The starting design was a 64-residue minibinder modelled against CasD, a subunit of the Escherichia coli CRISPR Cascade complex.

Target sequence: MRSYLILRLAGPMQAWGQPTFEGTRPTGRFPTRSGLLGLLGACLGIQRDDTSSLQALSESVQFAVRCDELILDDRRVSVTGLRDYHTVLGAREDYRGLKSHETIQTWREYLCDASFTVALWLTPHATMVISELEKAVLKPRYTPYLGRRSCPLTHPLFLGTCQASDPQKALLNYEPVGGDIYSEESVTGHHLKFTARDEPMITLPRQFASREWYVIKGGMDVSQ

Starting binder: MADYERRMERIVEKFEPKSDDDRERFMYYYGAIKQLEDDLSGDTLVNFVKQQARKYSVDPNADF

Backbone model:
Amino acid sequence: MRSYLILRLAGPMQAWGQPTFEGTRPTGRFPTRSGLLGLLGACLGIQRDDTSSLQALSESVQFAVRCDELILDDRRVSVTGLRDYHTVLGAREDYRGLKSHETIQTWREYLCDASFTVALWLTPHATMVISELEKAVLKPRYTPYLGRRSCPLTHPLFLGTCQASDPQKALLNYEPVGGDIYSEESVTGHHLKFTARDEPMITLPRQFASREWYVIKGGMDVSQ
Amino acid sequence: MADYERRMERIVEKFEPKSDDDRERFMYYYGAIKQLEDDLSGDTLVNFVKQQARKYSVDPNADF
């Protein structure tokens, strides 16, 4: 049995990814570890340049994310992408060999109608207790965002706390219970590995910032 | 009134929801996105509202 803090990540838009070359910002289909750590760091009031506190946080917590299934009048509501295009001026052709386009189009991608339920728990290396994290998410020091500042929460971040033997069982206490689960800890039964790009938000050794998730498929059983 | 605001209002006027729950979800996100007028481009605001209106409308092919 272990203590879990349960969070809801819901809003009109979310964005979970890092800038790529050429000024594009795609999004992953669910929260990254670095995104979740940034969210918690904001709640705790950890400044971005406080690498020792960010490292301590990163070593203290692990996550499991359920990609919630939204049902509206017995219909599933799909998660959709939205691309936000920006036009920027190119460099002027002031020097030999340099060319500019009058405009350059870049874009940012968002997830729309996404909802995630996150279970987090403490590692053996934790420097804090669940109640401290609970207080931080109930009264955030800095404004939390769902990936980008343009992606605010429209639902309270805190759902509750519970005791469970594994993160899947922890998440089953919180509706909606359907959807795939991506867990940093292996859960007995139905799991696959999923490798996601997750650039460190913090300059830490990569051996603790996992890029691999164990996948627990939702909606597999024919219920009685 | 800004051009994007007129365009968003026209979408809301044409919007015919599938159900009362669809109306509530659309209007909730419409209100939420309007609070982001300083953070998003007008075209993005309009495109979001169009996309959401089609998703929750009785006619998925409606022209907004």
């Amino acid at each position: 049995m272990r203590s879990y803090l349960i969070l809801r990540l819901a809003g009109p838009m979310q964005a979970w990814g890092q800038p790529t070359f050429e000024g594009t910002r795609p999004t992953g289909r669910f929260p990254t570890r670095s995104g979740l750590l940034g969210l918690l760091g904001a709640c705790l009031g950890i400044q971005r340049d406080d690498t020792s506190s960010l490292q301590a946080l990163s070593e203290s917590v692990q996550f499991a994310v359920r990609c919630d299934e939204l049902i509206l009048d017995d219909r599933r509501v799909s998660v959709t992408g939205l691309r936000d295009y920006h036009t920027v001026l190119g460099a002027r052709e002031d020097y030999r060999g340099l060319k500019s386009h009058e405009t350059i189009q870049t874009w940012r991608e968002y997830l729309c109608d996404a909802s995630f339920t996150v279970a987090l728990w403490l590692t053996p290396h934790a420097t804090m207790v669940i109640s401290e994290l609970e207080k931080a998410v109930l009264k955030p020091r800095y404004t939390p965002y769902l990936g980008r500042r343009s992606c605010p929460l429209t639902h309270p971040l805190f759902l509750g706390t519970c005791q469970a033997s594994d993160p899947q069982k922890a998440l089953l206490n919180y509706e909606p219970v359907g959807g795939d689960i991506y867990s940093e800890e292996s859960v007995t039964g139905h799991h696959l590995k999923f490798t996601a790009r997750d650039e460190p938000m913090i300059t830490l050794p990569r051996q603790f910032a996992s890029r691999e998730w164990y996948v627990i498929k939702g909606g597999m059983d024919v219920s009685q | 009134m800004a051009d994007y605001e007129r365009r968003m209002e026209r979408i809301v006027e044409k919007f015919e929801p599938k159900s009362d729950d669809d109306r509530e979800r659309f209007m909730y996100y419409y209100g939420a996105i309007k609070q982001l007028e300083d953070d998003l481009s007008g075209d993005t605001l309009v495109n979001f509202v169009k996309q959401q209106a089609r998703k929750y409308s009785v006619d998925p092919n409606a022209d907004f």

The binder's second helix ran past target Leu72 and Asp73 and across Pro12 and Met13. Its third helix lay along the target strand from Thr80 to Asp84, and side chains from both helices converged on target Asp113. All structures and effects on binding described here were computed, not measured. Each variant was compared with the working design, the best one so far, initially this starting binder.

## Variant 1

Leu40→Tyr + Thr44→Lys replaced a loop leucine resting on target Met13 and a helix 3 threonine hydrogen-bonded to target Asp84. Introduced together, the swaps were a large setback for predicted binding. No reliable pose emerged, so neither could be singled out.

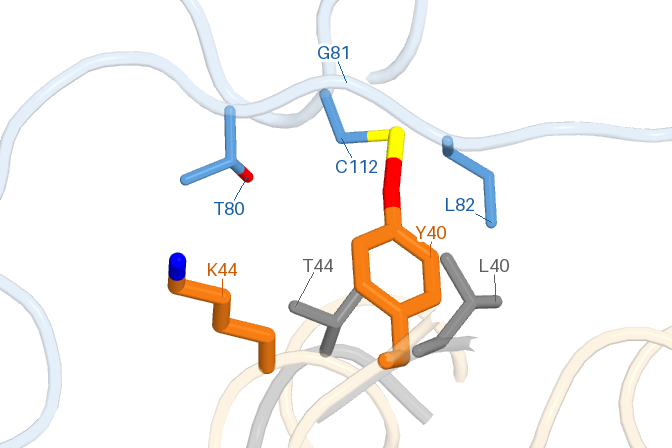
Leu40→Tyr + Thr44→Lys near target Thr80, Leu82 and Cys112, with the old binder laid onto the new pose (old side chains gray, new orange, target residues blue). Dashes in these pictures mark polar contacts in a single prediction; the text goes by what most predictions agree on, which may be fewer bonds.

## Variant 2

Ala32→Gly removed the helix 2 methyl group that sat against target Pro12. The prediction placed it far below the working design. The binder's position became uncertain; glycine may have both emptied a snug contact and loosened the helix.

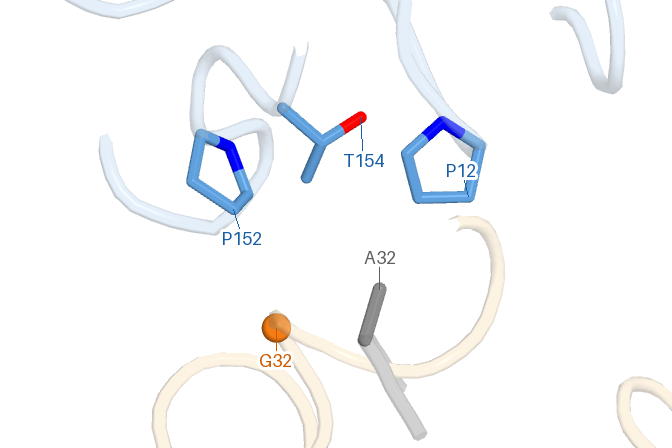
Ala32→Gly with target Pro12, Pro152 and Thr154.

## Variant 3

Gln52→Ser shortened a helix 3 residue hydrogen-bonded to target Asp113. Carrying it, the modelled complex appeared less stable than the working design. Serine only grazed target Leu82, probably too short to keep the bond or offer packing in exchange.

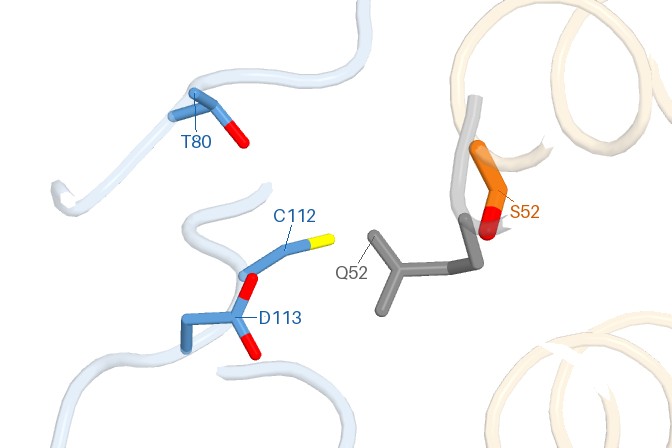
Gln52→Ser with target Thr80, Cys112 and Asp113.

## Variant 4

Asp22→Glu + Leu40→Trp lengthened a helix 2 acid salt-bridged to target Arg75 and enlarged the loop residue on target Met13. In silico, affinity declined steeply. The binder could not be placed with confidence. Both aromatic swaps at position 40 had now fared badly, hinting at crowding, though neither was tested alone.

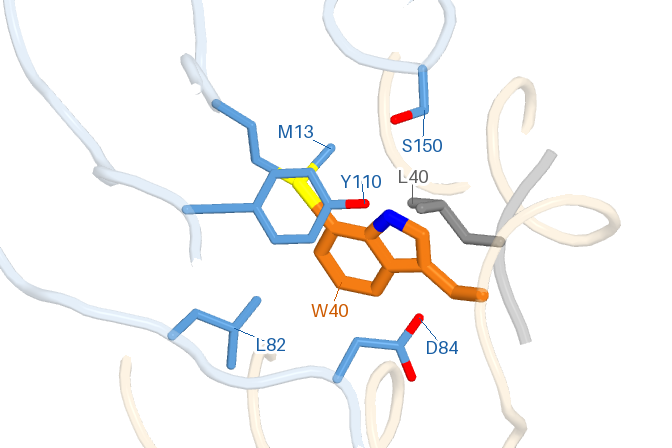
Leu40→Trp with target Met13, Asp84 and Tyr110.

## Variant 5

Gln51→Lys put a positive charge where helix 3 hydrogen-bonded to target Thr80. Against the working design, the predicted outcome was a loss. Lysine instead bonded to the backbone of target Gly81 and leaned on Leu82, apparently a poor exchange.

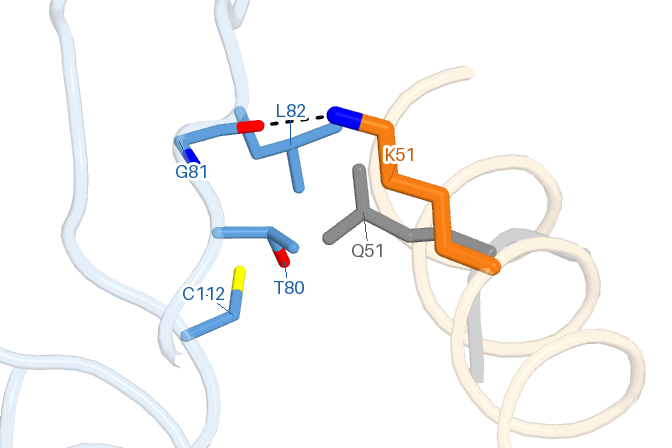
Gln51→Lys with target Thr80, Gly81 and Leu82.

## Variant 6

Binder Tyr56, in helix 3, lay against target Leu72 and Val77 and hydrogen-bonded to Asp113. The change was Tyr56→Leu, and computed binding declined. Leucine scarcely reached target Leu72, suggesting that the ring's reach, its hydroxyl or both mattered.

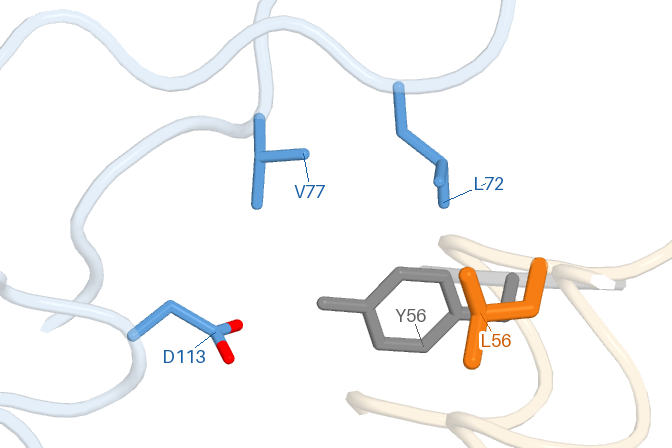
Tyr56→Leu with target Leu72, Val77 and Asp113.

## Variant 7

Tyr28→Leu + Tyr56→Lys removed a helix 2 hydrogen bond to the backbone of target Thr154, along with the tyrosine bonded to target Asp113. In this binder, the pair was a major setback for predicted binding. There was no trustworthy pose to explain why, though the tyrosines may have steadied separate parts of the interface.

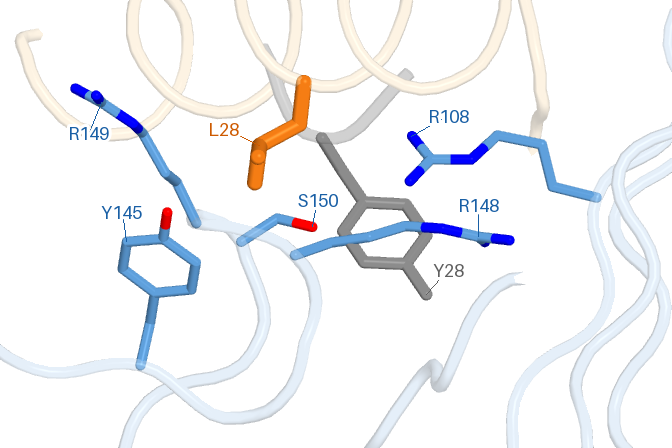
Tyr28→Leu near target Arg108, Tyr145 and Arg149, with the old binder laid onto the new pose.

## Variant 8

Asp21→Ile replaced a helix 2 acid that touched target Leu72 and sat against the similarly charged Asp73. The calculation placed it below the working design. Isoleucine touched both without the repulsion, but binder Ser19 lost its hydrogen bond to target Asp73. The branched side chain may have disturbed the neighboring loop.

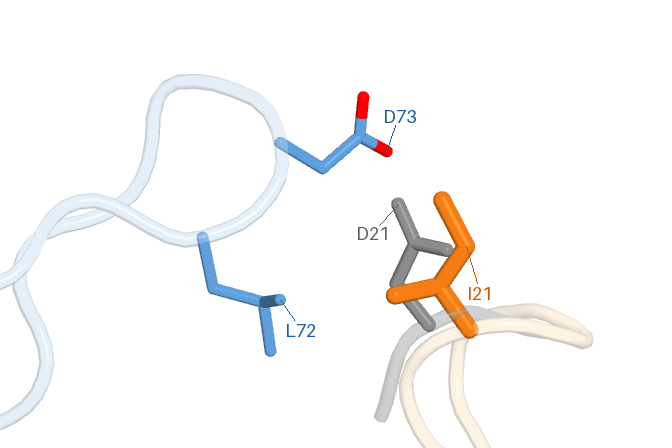
Asp21→Ile with target Leu72 and Asp73.

## Variant 9

Gln35→Gly + Gln52→Ile changed a helix 2 residue with no lasting target contact and the glutamine bonded to target Asp113. Carrying both, the modelled complex appeared more stable, and this became the working design. Ile52 settled against target Leu82 and Cys112, while binder Tyr29 also gained contact with that cysteine. Nonpolar packing plausibly outweighed the lost bond, although Gly35 may have contributed.

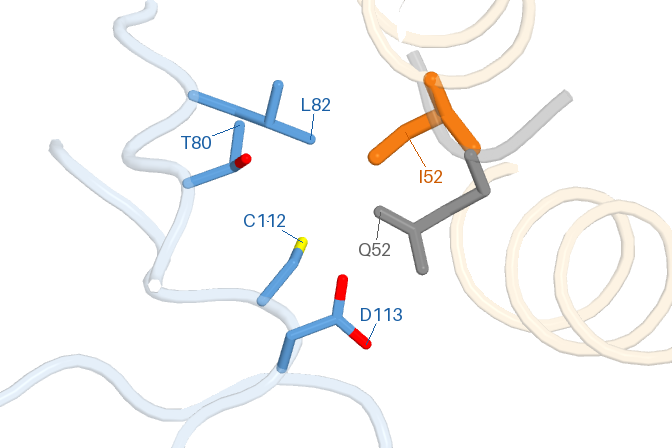
Gln52→Ile with target Leu82, Cys112 and Asp113.

## Variant 10

Tyr29→Thr removed a helix 2 ring that touched target Pro12, Cys112 and Asp113, with hydrogen bonds to the first and last. In silico, affinity declined slightly. Threonine kept only the contact with target Cys112, so the small cost suggested that those bonds added little overall.

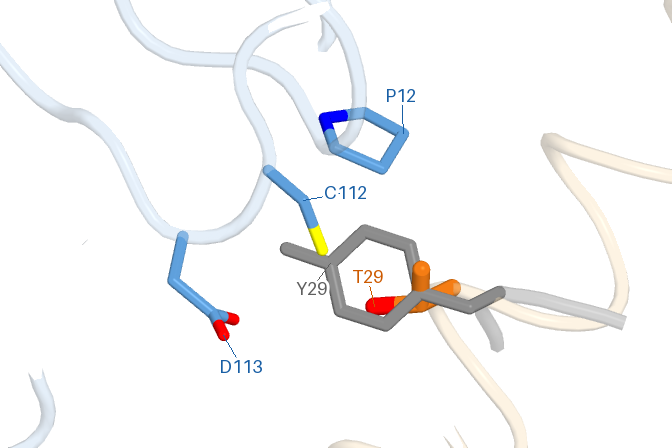
Tyr29→Thr with target Pro12, Cys112 and Asp113.

## Variant 11

Ile33→Leu + Thr44→Ser altered a helix 2 residue brushing target Met13 and Leu82, and the threonine on target Asp84. The predicted binding outcome was a loss. Leu33 rested on target Met13, and Ser44 kept the hydrogen bond but not the packing. The missing methyl group might have mattered, but the swaps were not separated.

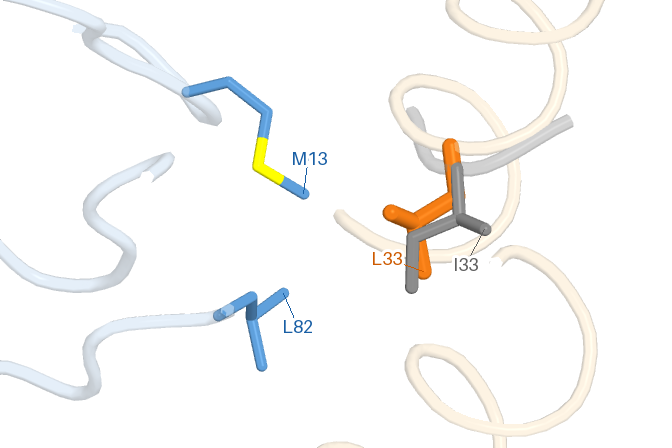
Ile33→Leu with target Met13 and Leu82.

## Variant 12

Binder Ser19 hydrogen-bonded to target Asp73 from a loop. With Ser19→Trp, the computed outcome was a sharp decline. No dependable arrangement was found; perhaps the loop could not accommodate a bulky ring in place of a small polar group.

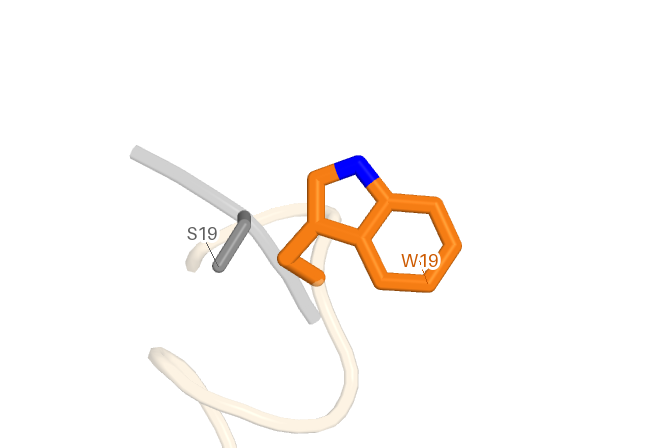
Ser19→Trp, with the old binder laid onto the new pose.

## Variant 13

Tyr29→Ile + Phe48→Tyr replaced the ring beside target Pro12 and Asp113 and added a hydroxyl to the helix 3 ring covering target Leu82, Arg83, Asp84 and Tyr110. Together they were neutral for predicted binding and were not kept. Ile29 touched target Cys112, and Tyr48 bonded to the backbone of target Arg108. Either both effects were small or they cancelled.

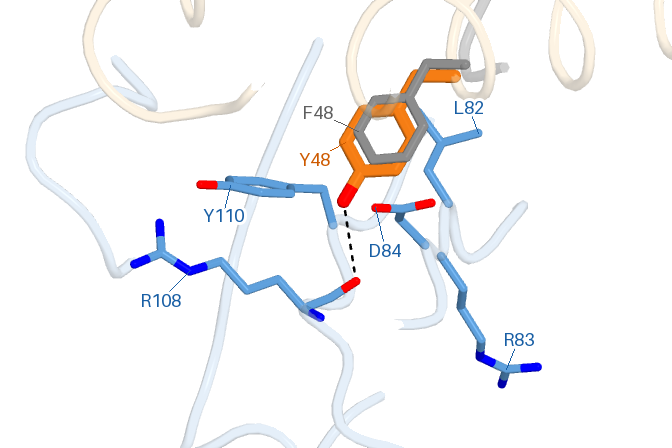
Phe48→Tyr with target Leu82, Arg83, Arg108 and Tyr110.

## Variant 14

Asp21→Ala trimmed away the acid beside target Leu72 and Asp73. The prediction placed it above the working design, and it was carried forward. Alanine touched only target Leu72, with no contacts changed elsewhere. It likely relieved the charge repulsion without the bulk that isoleucine had brought.

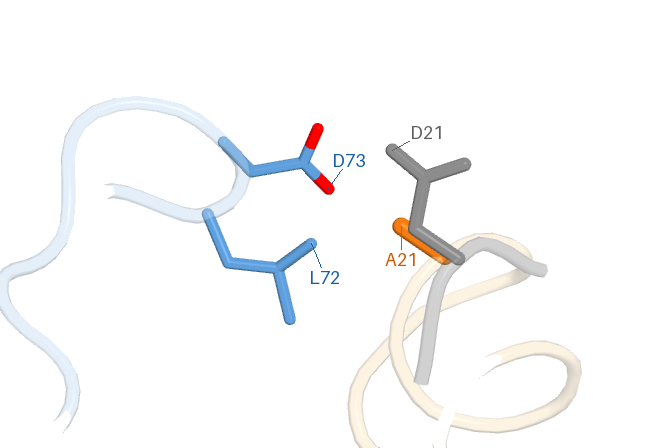
Asp21→Ala with target Leu72 and Asp73.

## Variant 15

Tyr28→Arg + Ala32→Val changed two helix 2 residues then resting on target Pro12. The modelled complex appeared about as stable as the working design, which was retained. Val32 held its contact, while Arg28 only skimmed target Thr154 and His155. A ring at position 28 thus seemed dispensable, at least alongside valine.

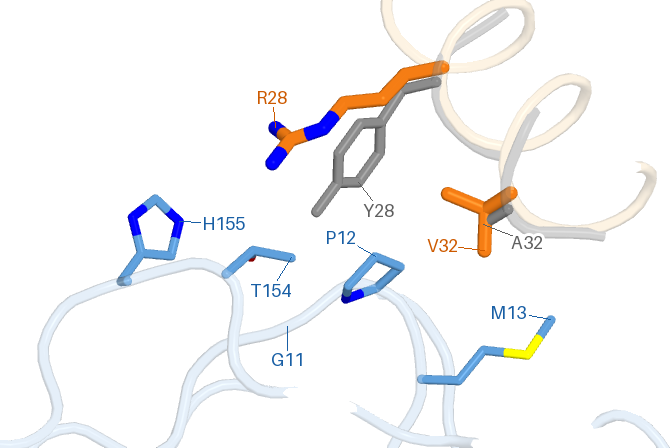
Tyr28→Arg + Ala32→Val with target Pro12, Thr154 and His155.

## Variant 16

Arg25→Leu removed the salt bridge from helix 2 to target Asp113. In silico, affinity fell far below that of the working design. Leucine lay against target Leu72, but this packing apparently could not replace the charge pair.

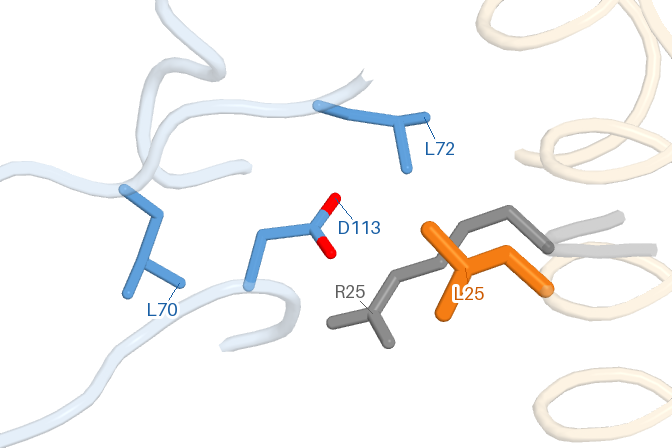
Arg25→Leu with target Leu70, Leu72 and Asp113.

## Variant 17

Asp39→Gln + Lys55→Thr changed a helix 2 residue just reaching target Ser150, and a helix 3 lysine that salt-bridged to target Asp113 and hydrogen-bonded to Thr80 and the Ser78 backbone. The predicted outcome was a heavy loss. Gln39 met target Ser150 more fully, but Thr55 hardly reached target Thr80. Losing the lysine's network was the likelier cause, though it was not isolated.

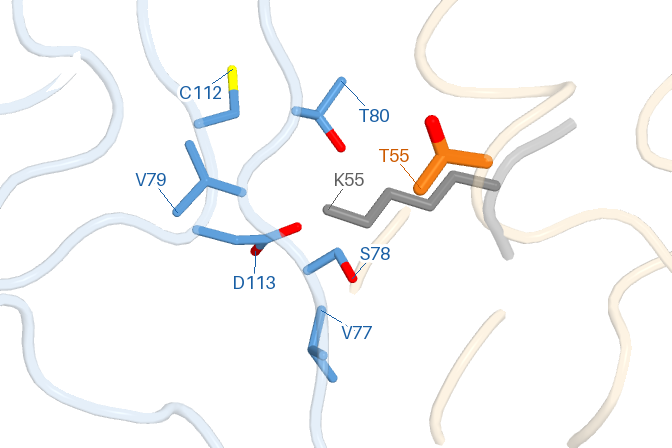
Lys55→Thr with target Ser78, Thr80 and Asp113.

## Variant 18

Binder Tyr29 still contacted target Pro12, Cys112 and Asp113. The swap Tyr29→Gln left computed binding essentially unchanged and was not adopted. Glutamine bonded to the target's Pro12 backbone and Asp113 and touched Cys112, its amide seemingly standing in for the tyrosine.

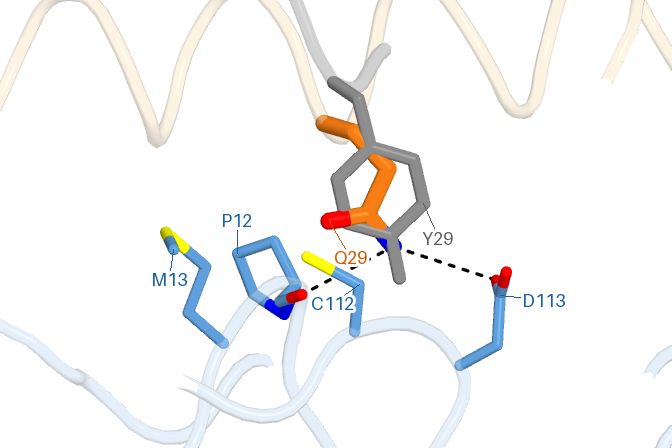
Tyr29→Gln with target Pro12, Cys112 and Asp113.

## Variant 19

Tyr29→Thr again removed the ring contacting target Pro12, Cys112 and Asp113, now in a binder carrying Ala21. Introduced here, it improved predicted binding and was kept. Thr29 touched target Cys112, while binder Arg25, Tyr28 and Ala32 gained contacts with target Leu72, Gly11 and Met13, respectively. The smaller residue may have let helix 2 settle closer. Only position 21 distinguished this from variant 10, and the contacts did not fully explain the reversal.

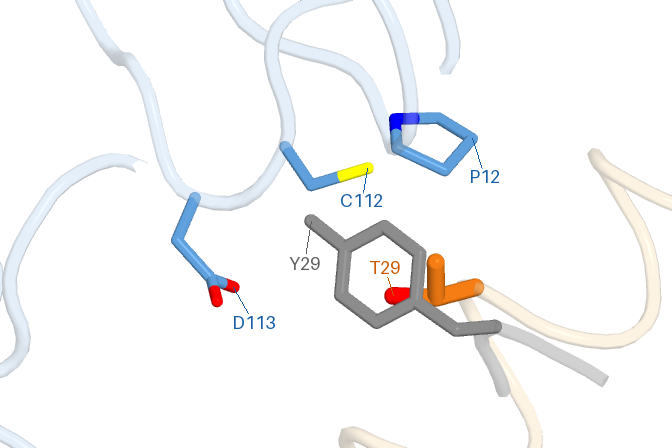
Tyr29→Thr beside target Pro12, Cys112 and Asp113.

## The final design

Variant 19 was the best overall, carrying Asp21→Ala + Tyr29→Thr + Gln35→Gly + Gln52→Ile. Its predicted binding ranked far above the start, with a confidently modelled interface.

Final binder: MADYERRMERIVEKFEPKSDADRERFMYTYGAIKGLEDDLSGDTLVNFVKQIARKYSVDPNADF

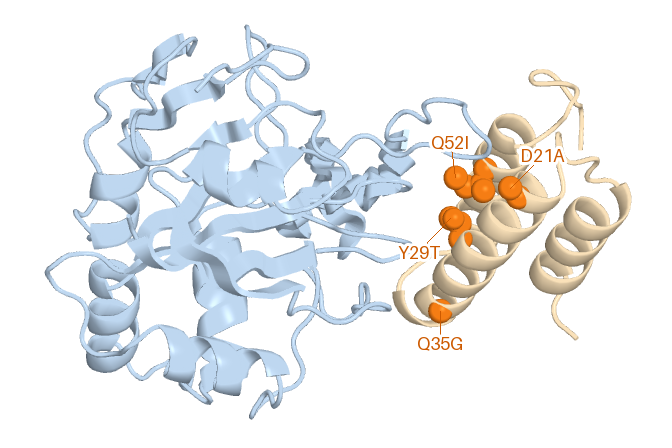
The final complex, with the target pale blue, the binder pale orange and side chains that differ from the start as orange spheres.

## What the predictions favored

The predictions favored surrounding target Asp113 with positive charges at binder positions 25 and 55 and a hydrogen-bonding tyrosine at 56. Beside this polar center, the best design offered nonpolar surfaces: Phe48 and Ile52 around target Leu82, and Ala32 and Leu36 over target Pro12 and Met13. Binder position 21, near target Asp73, did best small and uncharged. Position 29 accepted several side chains, with threonine preferred only once Ala21 was present.

The single swaps argued against removing binder Arg25 or Tyr56, and against tryptophan at 19, isoleucine at 21, glycine at 32, lysine at 51 and serine at 52. Aromatic residues at 40 and replacements for Thr44 or Lys55 also looked unfavorable, although that evidence came only from paired swaps.